Design review of a nanobody against a DUF433 protein

The target is a DUF433 domain-containing protein from Anaerolineae, possibly one domain of a longer chain.

Target sequence: MADQPLTLDLTKYIEKRHFGERPHIRGRRIPVALIADARHKQALDITELMEAYTLTEAEVLAALLYYAENQAEIDRYERAYADASTEDWVAHGDDSFLLR

Starting nanobody: QVQLVESGGGLVQAGDSLRLSCAASGRTSIYYVAGWFRQALGKEREFVAVIESYRGSTYYTDSVKGRFTISRDNAKNTVYLQMNSLKPEDTAVYYCARTENYIDSYSELSTEADYWGQGTQVTVSS

Modelled complex:
Amino acid sequence: MADQPLTLDLTKYIEKRHFGERPHIRGRRIPVALIADARHKQALDITELMEAYTLTEAEVLAALLYYAENQAEIDRYERAYADASTEDWVAHGDDSFLLR
Amino acid sequence: QVQLVESGGGLVQAGDSLRLSCAASGRTSIYYVAGWFRQALGKEREFVAVIESYRGSTYYTDSVKGRFTISRDNAKNTVYLQMNSLKPEDTAVYYCARTENYIDSYSELSTEADYWGQGTQVTVSS
């Protein structure tokens, strides 16, 4: 190949540290799934997401890109967590914290 | 930085109501998790109620369900605890706590809170 493929290392913005397999913003406890829910179900635009969670544009876009590339996996982990936990918001109020 | 100031405590009789306020000042995020804890004399601090700002989801400890309501007024950066049907067992110092991070469970707020208020005394006589 004459050129290397373009790659984007999202570990600058995204990590799996505080919620098991569920990814979140690096250095913050803001799950990717929460940002994606706010964007897709609550129709918040990028500026509104930045203000709501005190995030940079790069952090918001990285979370949305990560979700777009990994949606089925992320949704599966969120459902598995909700089914297993008795102390989360879902266990005490909703079927899933992502769907509120 | 954020500062939390509780108010609304006092001395009341069993069956009375009180409303506690937790006013946040300084640079605040629109997204937050905030809650109330209480500590009776000689006892450990215990969870009372929590609210998440984005969806308004709430959770309460069993002993206050149906009597206490946590709510928020984001325009005033204030979280409230409406306490109805007060009992002598509710006597404690009430503290508010806040984080700008998401938490999976209400029990994490006590360890994940970025800010704590100074506390307000609630005394319920029989």
């Amino acid at each position: 190949m004459a050129d290397q493929p373009l790659t984007l290392d999202l570990t600058k913005y995204i990590e799996k540290r505080h919620f098991g397999e569920r990814p979140h913003i690096r250095g913050r406890r803001i799950p990717v799934a929460l940002i994606a829910d706010a964007r897709h179900k609550q129709a918040l635009d990028i500026t509104e997401l930045m203000e709501a969670y005190t995030l940079t544009e790069a952090e918001v876009l990285a979370a949305l890109l990560y979700y777009a590339e990994n949606q089925a996996e992320i949704d599966r982990y969120e459902r598995a967590y909700a089914d297993a936990s008795t102390e989360d918001w879902v266990a005490h109020g909703d079927d899933s914290f992502l769907l509120r | 930085q954020v500062q939390l100031v509780e108010s609304g405590g006092g001395l009341v009789q069993a069956g009375d109501s009180l409303r506690l306020s937790c006013a946040a000042s300084g640079r605040t995020s629109i997204y937050y998790v905030a809650g109330w804890f209480r500590q009776a004399l000689g006892k450990e601090r215990e969870f009372v109620a929590v609210i998440e700002s984005y969806r308004g989801s709430t959770y309460y400890t069993d002993s206050v369900k149906g009597r206490f309501t946590i709510s928020r007024d984001n325009a005033k950066n204030t979280v409230y605890l409406q306490m109805n049907s007060l009992k002598p067992e509710d006597t404690a110092v009430y503290y508010c706590a806040r984080t700008e991070n998401y938490i999976d469970s209400y029990s994490e707020l006590s360890t994940e809170a970025d800010y704590w208020g100074q506390g307000t005394q609630v005394t319920v006589s029989s």

The site combines helices and loops. The nanobody's CDR1 meets the helical stretch around target Ala52, CDR2 reaches target Asp37 and Trp89, and CDR3 lies along target Phe19, Arg22, Arg28 and Arg29. Numbering is sequential along each chain, with no antibody scheme, and all mutations are in the binder. Every structure and every effect on binding here is computed from a predicted interface, not measured. The starting design is the current lead until a mutant outranks it.

The Val33→Thr/Asp104→Asn/Ser105→Ala mutant is predicted to bind less strongly, and it cannot be placed reliably. In the lead, Val33 touches target Trp89, Asp104 forms a salt bridge with target Arg22, and Ser105 only grazes target Glu87. Removing the charge at 104 is a plausible cause, but the mutations are not separated.

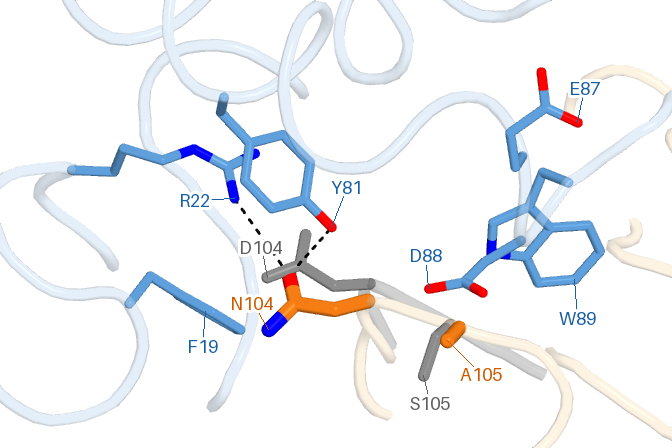
Asp104→Asn and Ser105→Ala near target Arg22, Tyr81 and Glu87, with old side chains gray, new ones orange and target residues blue. Only one of the repeated predictions is pictured each time, with dashes for its possible hydrogen bonds; a bond that most other predictions lack is treated as absent in the text.

For Arg27→Leu/Ser29→Ala/Tyr54→Trp, the predicted strength of binding holds, so the lead stays. Position 27 has no lasting contact either way. Ala29 gives up the serine's hydrogen bonds to target Thr54 and the Ala52 backbone, while Trp54 rests against target Leu44 instead of Ala38 and Gln42. This edge seems tolerant, though gains and losses could be cancelling.

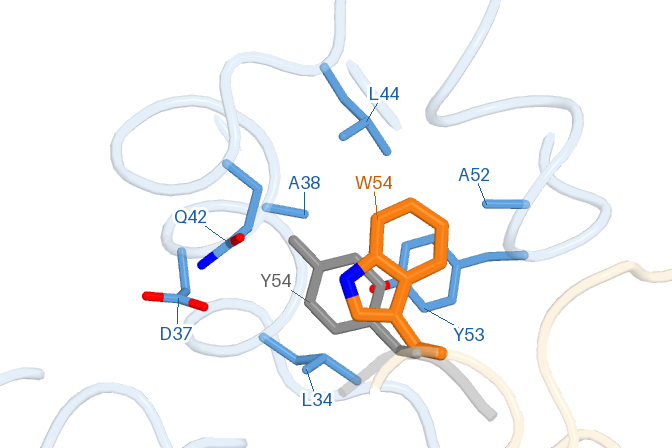
Tyr54→Trp near target Ala38, Gln42 and Leu44.

With Ser105→Ala alone, we'd expect binding on par with the current lead's, and the mutation is not kept. Alanine settles against target Glu87, which serine only brushed. Its neutrality points to position 33 or 104 as the trouble in the first mutant.

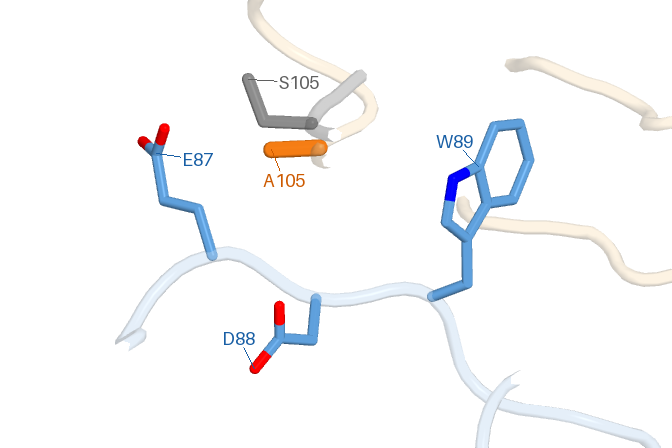
Ser105→Ala beside target Glu87, Asp88 and Trp89.

Tyr31→Asp pushes predicted binding downward and leaves the pose uncertain. The tyrosine nestles against target Ile30, Leu34 and Tyr53, with a backbone hydrogen bond to target Ala52. A short, charged side chain is probably a poor fit for this largely hydrophobic patch.

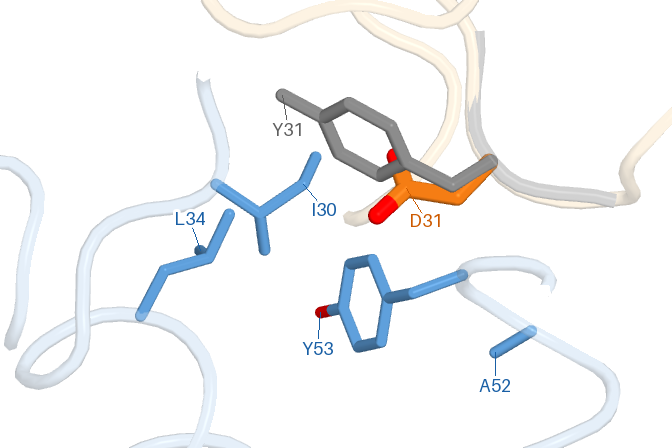
Tyr31→Asp, laid onto the lead's pose, near target Ile30, Leu34, Ala52 and Tyr53.

In terms of modelled binding, Glu112→Asp is neither a gain nor a loss, and Glu112 stays. The shorter acid loses some contact with target Arg29 but keeps the salt bridge, suggesting that charge matters more than reach here.

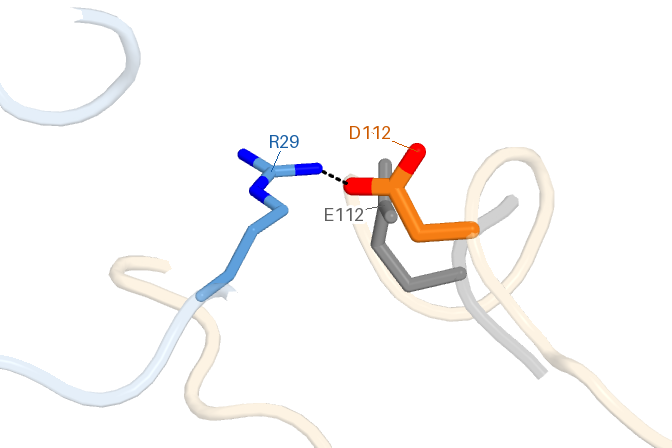
Glu112→Asp beside target Arg29.

The Ile30→Met/Glu52→Phe/Ser107→Gln mutant is expected to bind far less strongly, and no dependable pose emerges. In the lead, Ile30 touches target Glu51 and Ala52, Glu52 lies against target Trp89, and Ser107 skims target Glu87. A bulky ring at 52 may crowd Trp89, but any of the mutations could contribute.

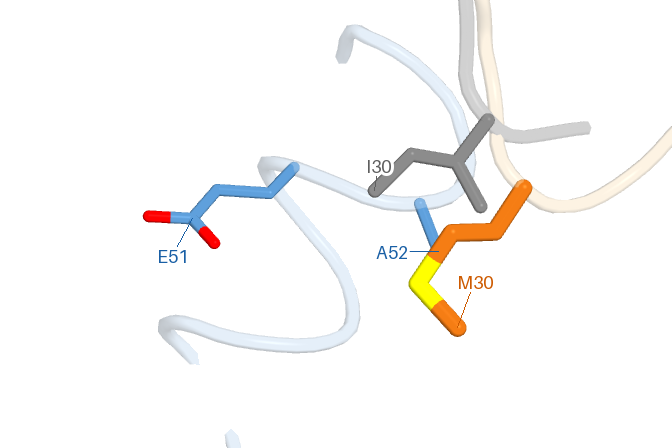
Ile30→Met near target Glu51 and Ala52.

For Arg55→Lys/Ile103→Lys/Asp104→Phe, the predicted strength of binding shrinks sharply, with no trustworthy placement. Lysine could in principle keep Arg55's salt bridge to target Asp37. The other mutations are harsher, putting a charge where Ile103 meets target Trp89 and removing the acid that pairs with target Arg22.

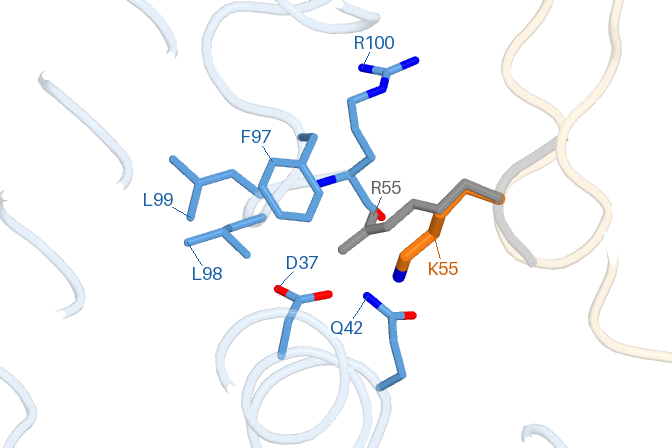
Arg55→Lys, laid onto the lead's pose, near target Asp37, Gln42 and Phe97.

With Tyr31→Asn/Ile51→Asn/Tyr102→Lys, we'd expect binding to be much weaker than the current lead's, and the pose is again unresolved. Ile51 scarcely reaches target Trp89, but Tyr102 covers target Phe19, Pro31 and Leu34 and pairs its backbone with that of target Arg29. Losing both tyrosines probably strips much of the hydrophobic contact, and lysine brings positive charge to an arginine-rich surface.

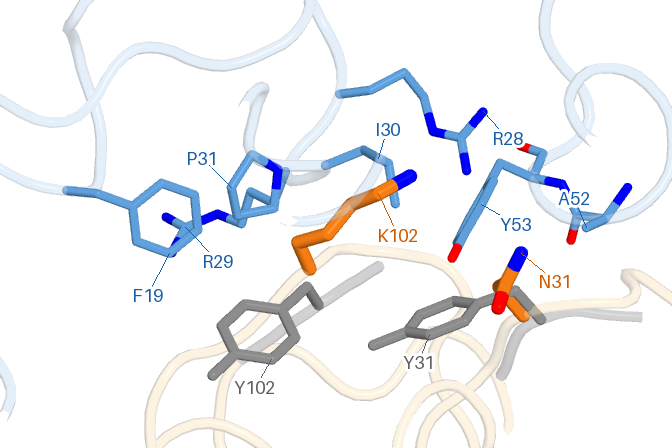
Tyr102→Lys and Tyr31→Asn, laid onto the lead's pose, near target Phe19, Arg29, Pro31 and Tyr53.

Ile30→Val/Tyr54→Glu/Ser57→Arg moves computed binding downward, without a convincing pose. Valine trims the side chain that meets target Glu51 and Ala52, glutamate replaces the ring lying against target Ala38 and Gln42, and arginine adds bulk beside target Trp89. Repulsion between Glu54 and nearby target Asp37 is one possible, unisolated cause.

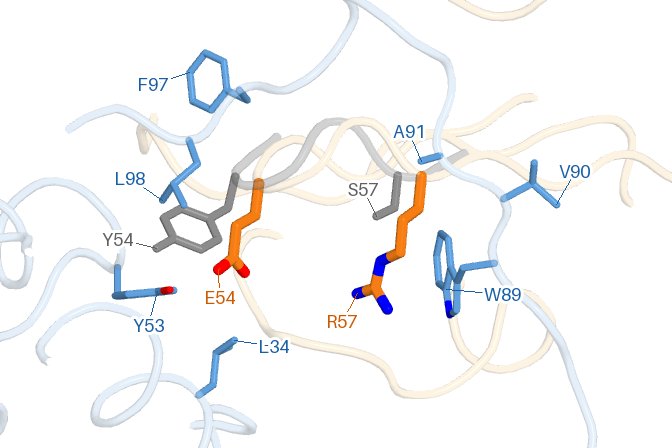
Tyr54→Glu and Ser57→Arg near target Leu34, Trp89 and Phe97.

In terms of predicted binding, Asn101→Asp is an improvement, and this mutant becomes the current lead. The hydrogen bond to target Arg28 becomes a salt bridge, the bond to the target Arg29 backbone survives, and contact with target Ile30 is added. Since the two side chains are nearly the same shape, the gain likely comes from placing negative charge beside these arginines.

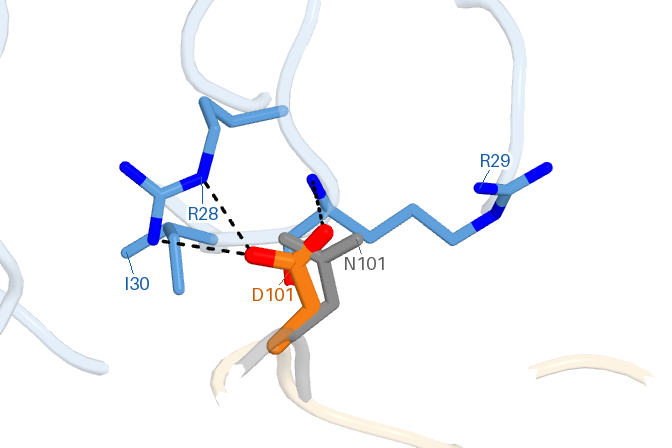
Asn101→Asp beside target Arg28, Arg29 and Ile30.

The Ile30→Arg/Asp101→Glu/Tyr106→Phe mutant is predicted to bind more strongly still, and it takes over as lead. Glu101 keeps the salt bridge and backbone bond while lying more fully along target Arg28. Arg30 holds contact with target Ala52 but leaves Glu51. Phe106 stays against target Trp89 and gains a hydrogen bond to target Glu87 through the backbone. Binder Ser105 and Ser107 now also bond to Glu87, and binder Thr58 pairs backbones with target Val90. The credit belongs to the set as a whole.

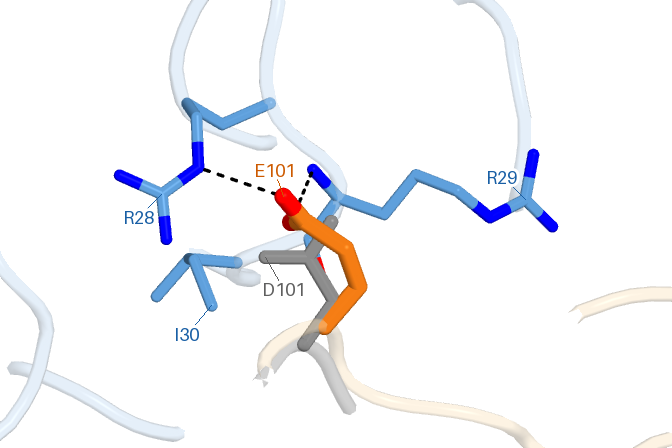
Asp101→Glu beside target Arg28, Arg29 and Ile30.

For Tyr31→Pro/Glu100→Pro/Ser107→Arg, the modelled strength of binding falls steeply, and the pose becomes unreliable. Proline at 31 removes the ring that meets target Leu34 and Tyr53 and may disturb the backbone bond to target Ala52. Glu100 hardly touches the target, but proline could distort CDR3, while arginine displaces the serine bonded to target Glu87.

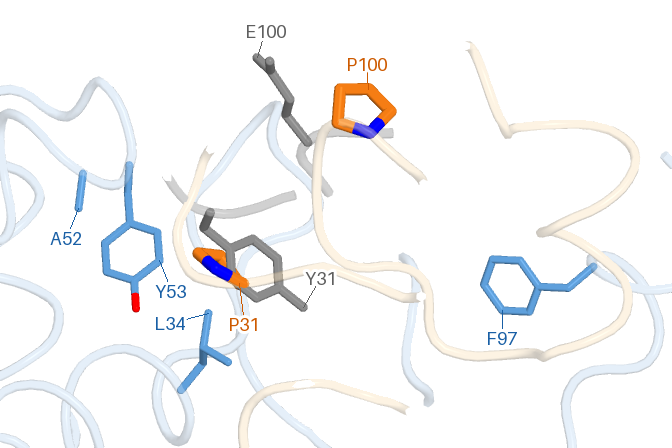
Tyr31→Pro and Glu100→Pro near target Leu34, Ala52, Tyr53 and Phe97.

With Asp104→Phe alone, we'd expect binding far weaker than the current lead's, and no credible pose is found. The aspartate sits against target Phe19 and Tyr81, which might seem to invite another ring, but phenylalanine is larger and cannot pair with target Arg22. Together with the earlier mutants at 104, this suggests the position needs its acid.

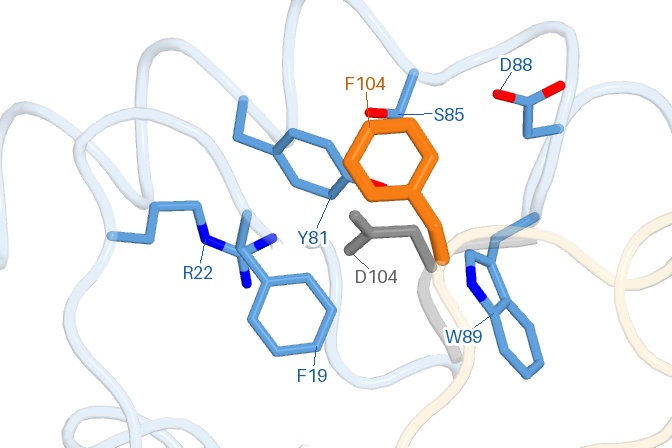
Asp104→Phe near target Phe19, Arg22 and Tyr81.

Ile103→Leu leaves predicted binding about where it is and is not adopted. By this stage, neither residue at 103 holds a steady target contact. Binder residues 105 to 107 lose their hydrogen bonds to target Glu87 at no apparent cost, so those bonds may contribute little.

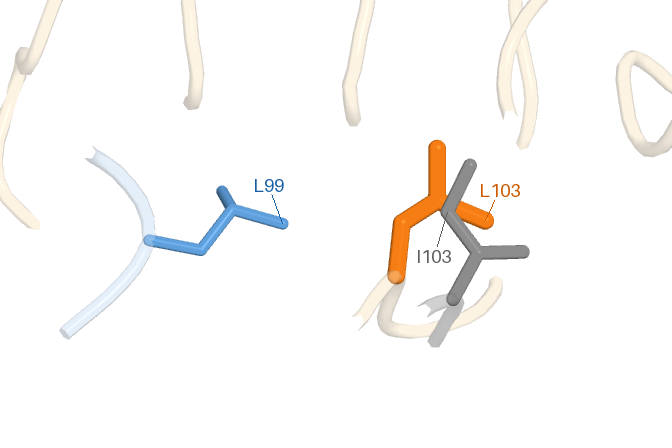
Ile103→Leu with target Leu99.

In terms of computed binding, Ile51→Leu/Thr58→Val/Phe106→Trp is a step forward, and it becomes the lead. Leu51 just reaches target Trp89, and Val58 preserves the backbone pairing with target Val90. Trp106 lies against both target Glu87 and Trp89 and hydrogen-bonds to Glu87, although binder Ser107 loses its own bond there. The broader ring is an attractive explanation, but it is not tested alone.

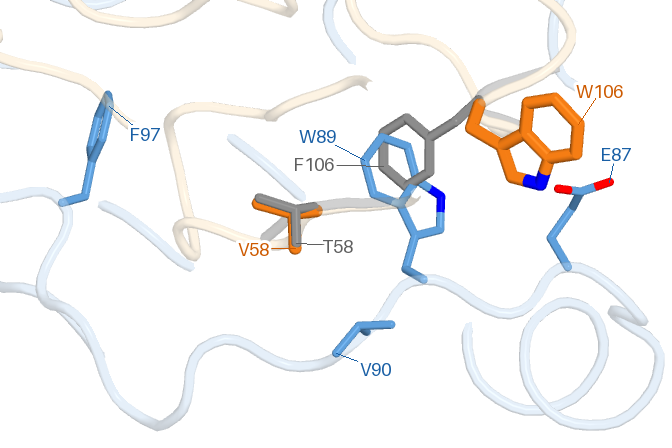
Phe106→Trp and Thr58→Val near target Glu87, Trp89 and Val90.

The Ser105→Val mutant is predicted to bind about as strongly as the current lead, so serine stays. Valine trades the hydrogen bond to target Glu87 for simple contact. As with alanine earlier, the hydroxyl appears optional.

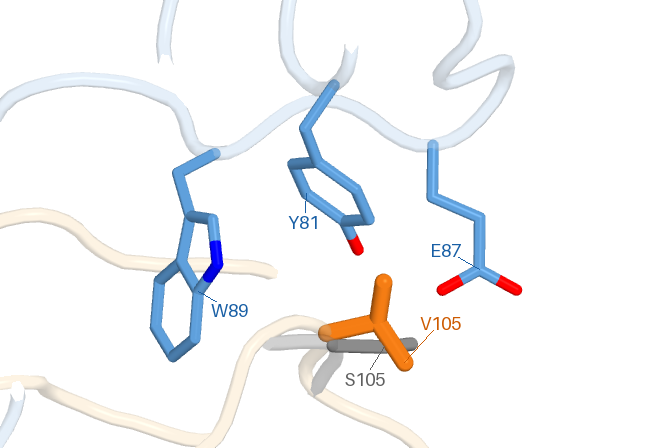
Ser105→Val near target Tyr81, Glu87 and Trp89.

The best design overall carries Ile30→Arg/Ile51→Leu/Thr58→Val/Asn101→Glu/Tyr106→Trp. Its predicted binding is far better than the starting design's, and its interface is modelled with confidence.

Final nanobody: QVQLVESGGGLVQAGDSLRLSCAASGRTSRYYVAGWFRQALGKEREFVAVLESYRGSVYYTDSVKGRFTISRDNAKNTVYLQMNSLKPEDTAVYYCARTEEYIDSWSELSTEADYWGQGTQVTVSS

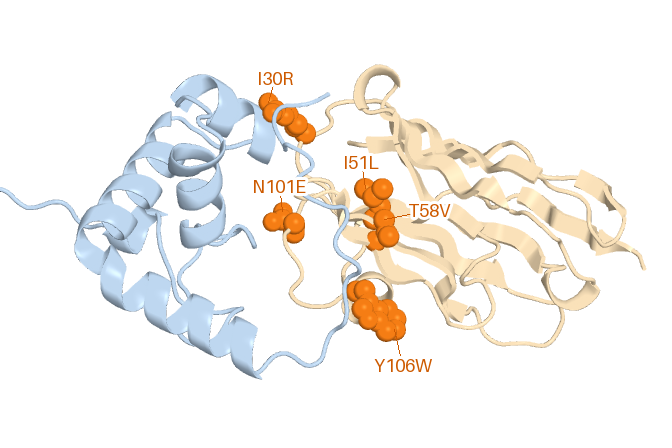
The final complex, with the target pale blue, the binder pale orange and side chains that differ from the start as orange spheres.

The predictions favor a binder that meets this target's arginines with acids in CDR3: Asp104 for target Arg22, glutamate or aspartate at 101 for target Arg28, and either acid at 112 for target Arg29. They also favor keeping binder Tyr31 and Tyr102 over the hydrophobic surface around target Leu34, along with their backbone bonds to target Ala52 and Arg29. The evidence is most direct at 31, 101 and 104, where single mutations shift the outcome.

Around this core, the best model sets an aromatic residue at 106, with binder Val50, Glu52 and Ser57, against target Trp89 and pairs the backbone at 58 with target Val90. Binder Tyr54 and Arg55 engage target Asp37, while binder Arg30 reaches target Ala52, Phe97 and Leu98. Position 105 accepts several small side chains, and conservative changes at 103 and 112 look neutral. The changes to avoid are removing the acid at 104 and replacing the ring at 31 with a small polar residue. Lysine at 102, prolines at 31 and 100, and added bulk at 52 or 57 also deserve caution, though they appear only in combinations predicted to weaken binding.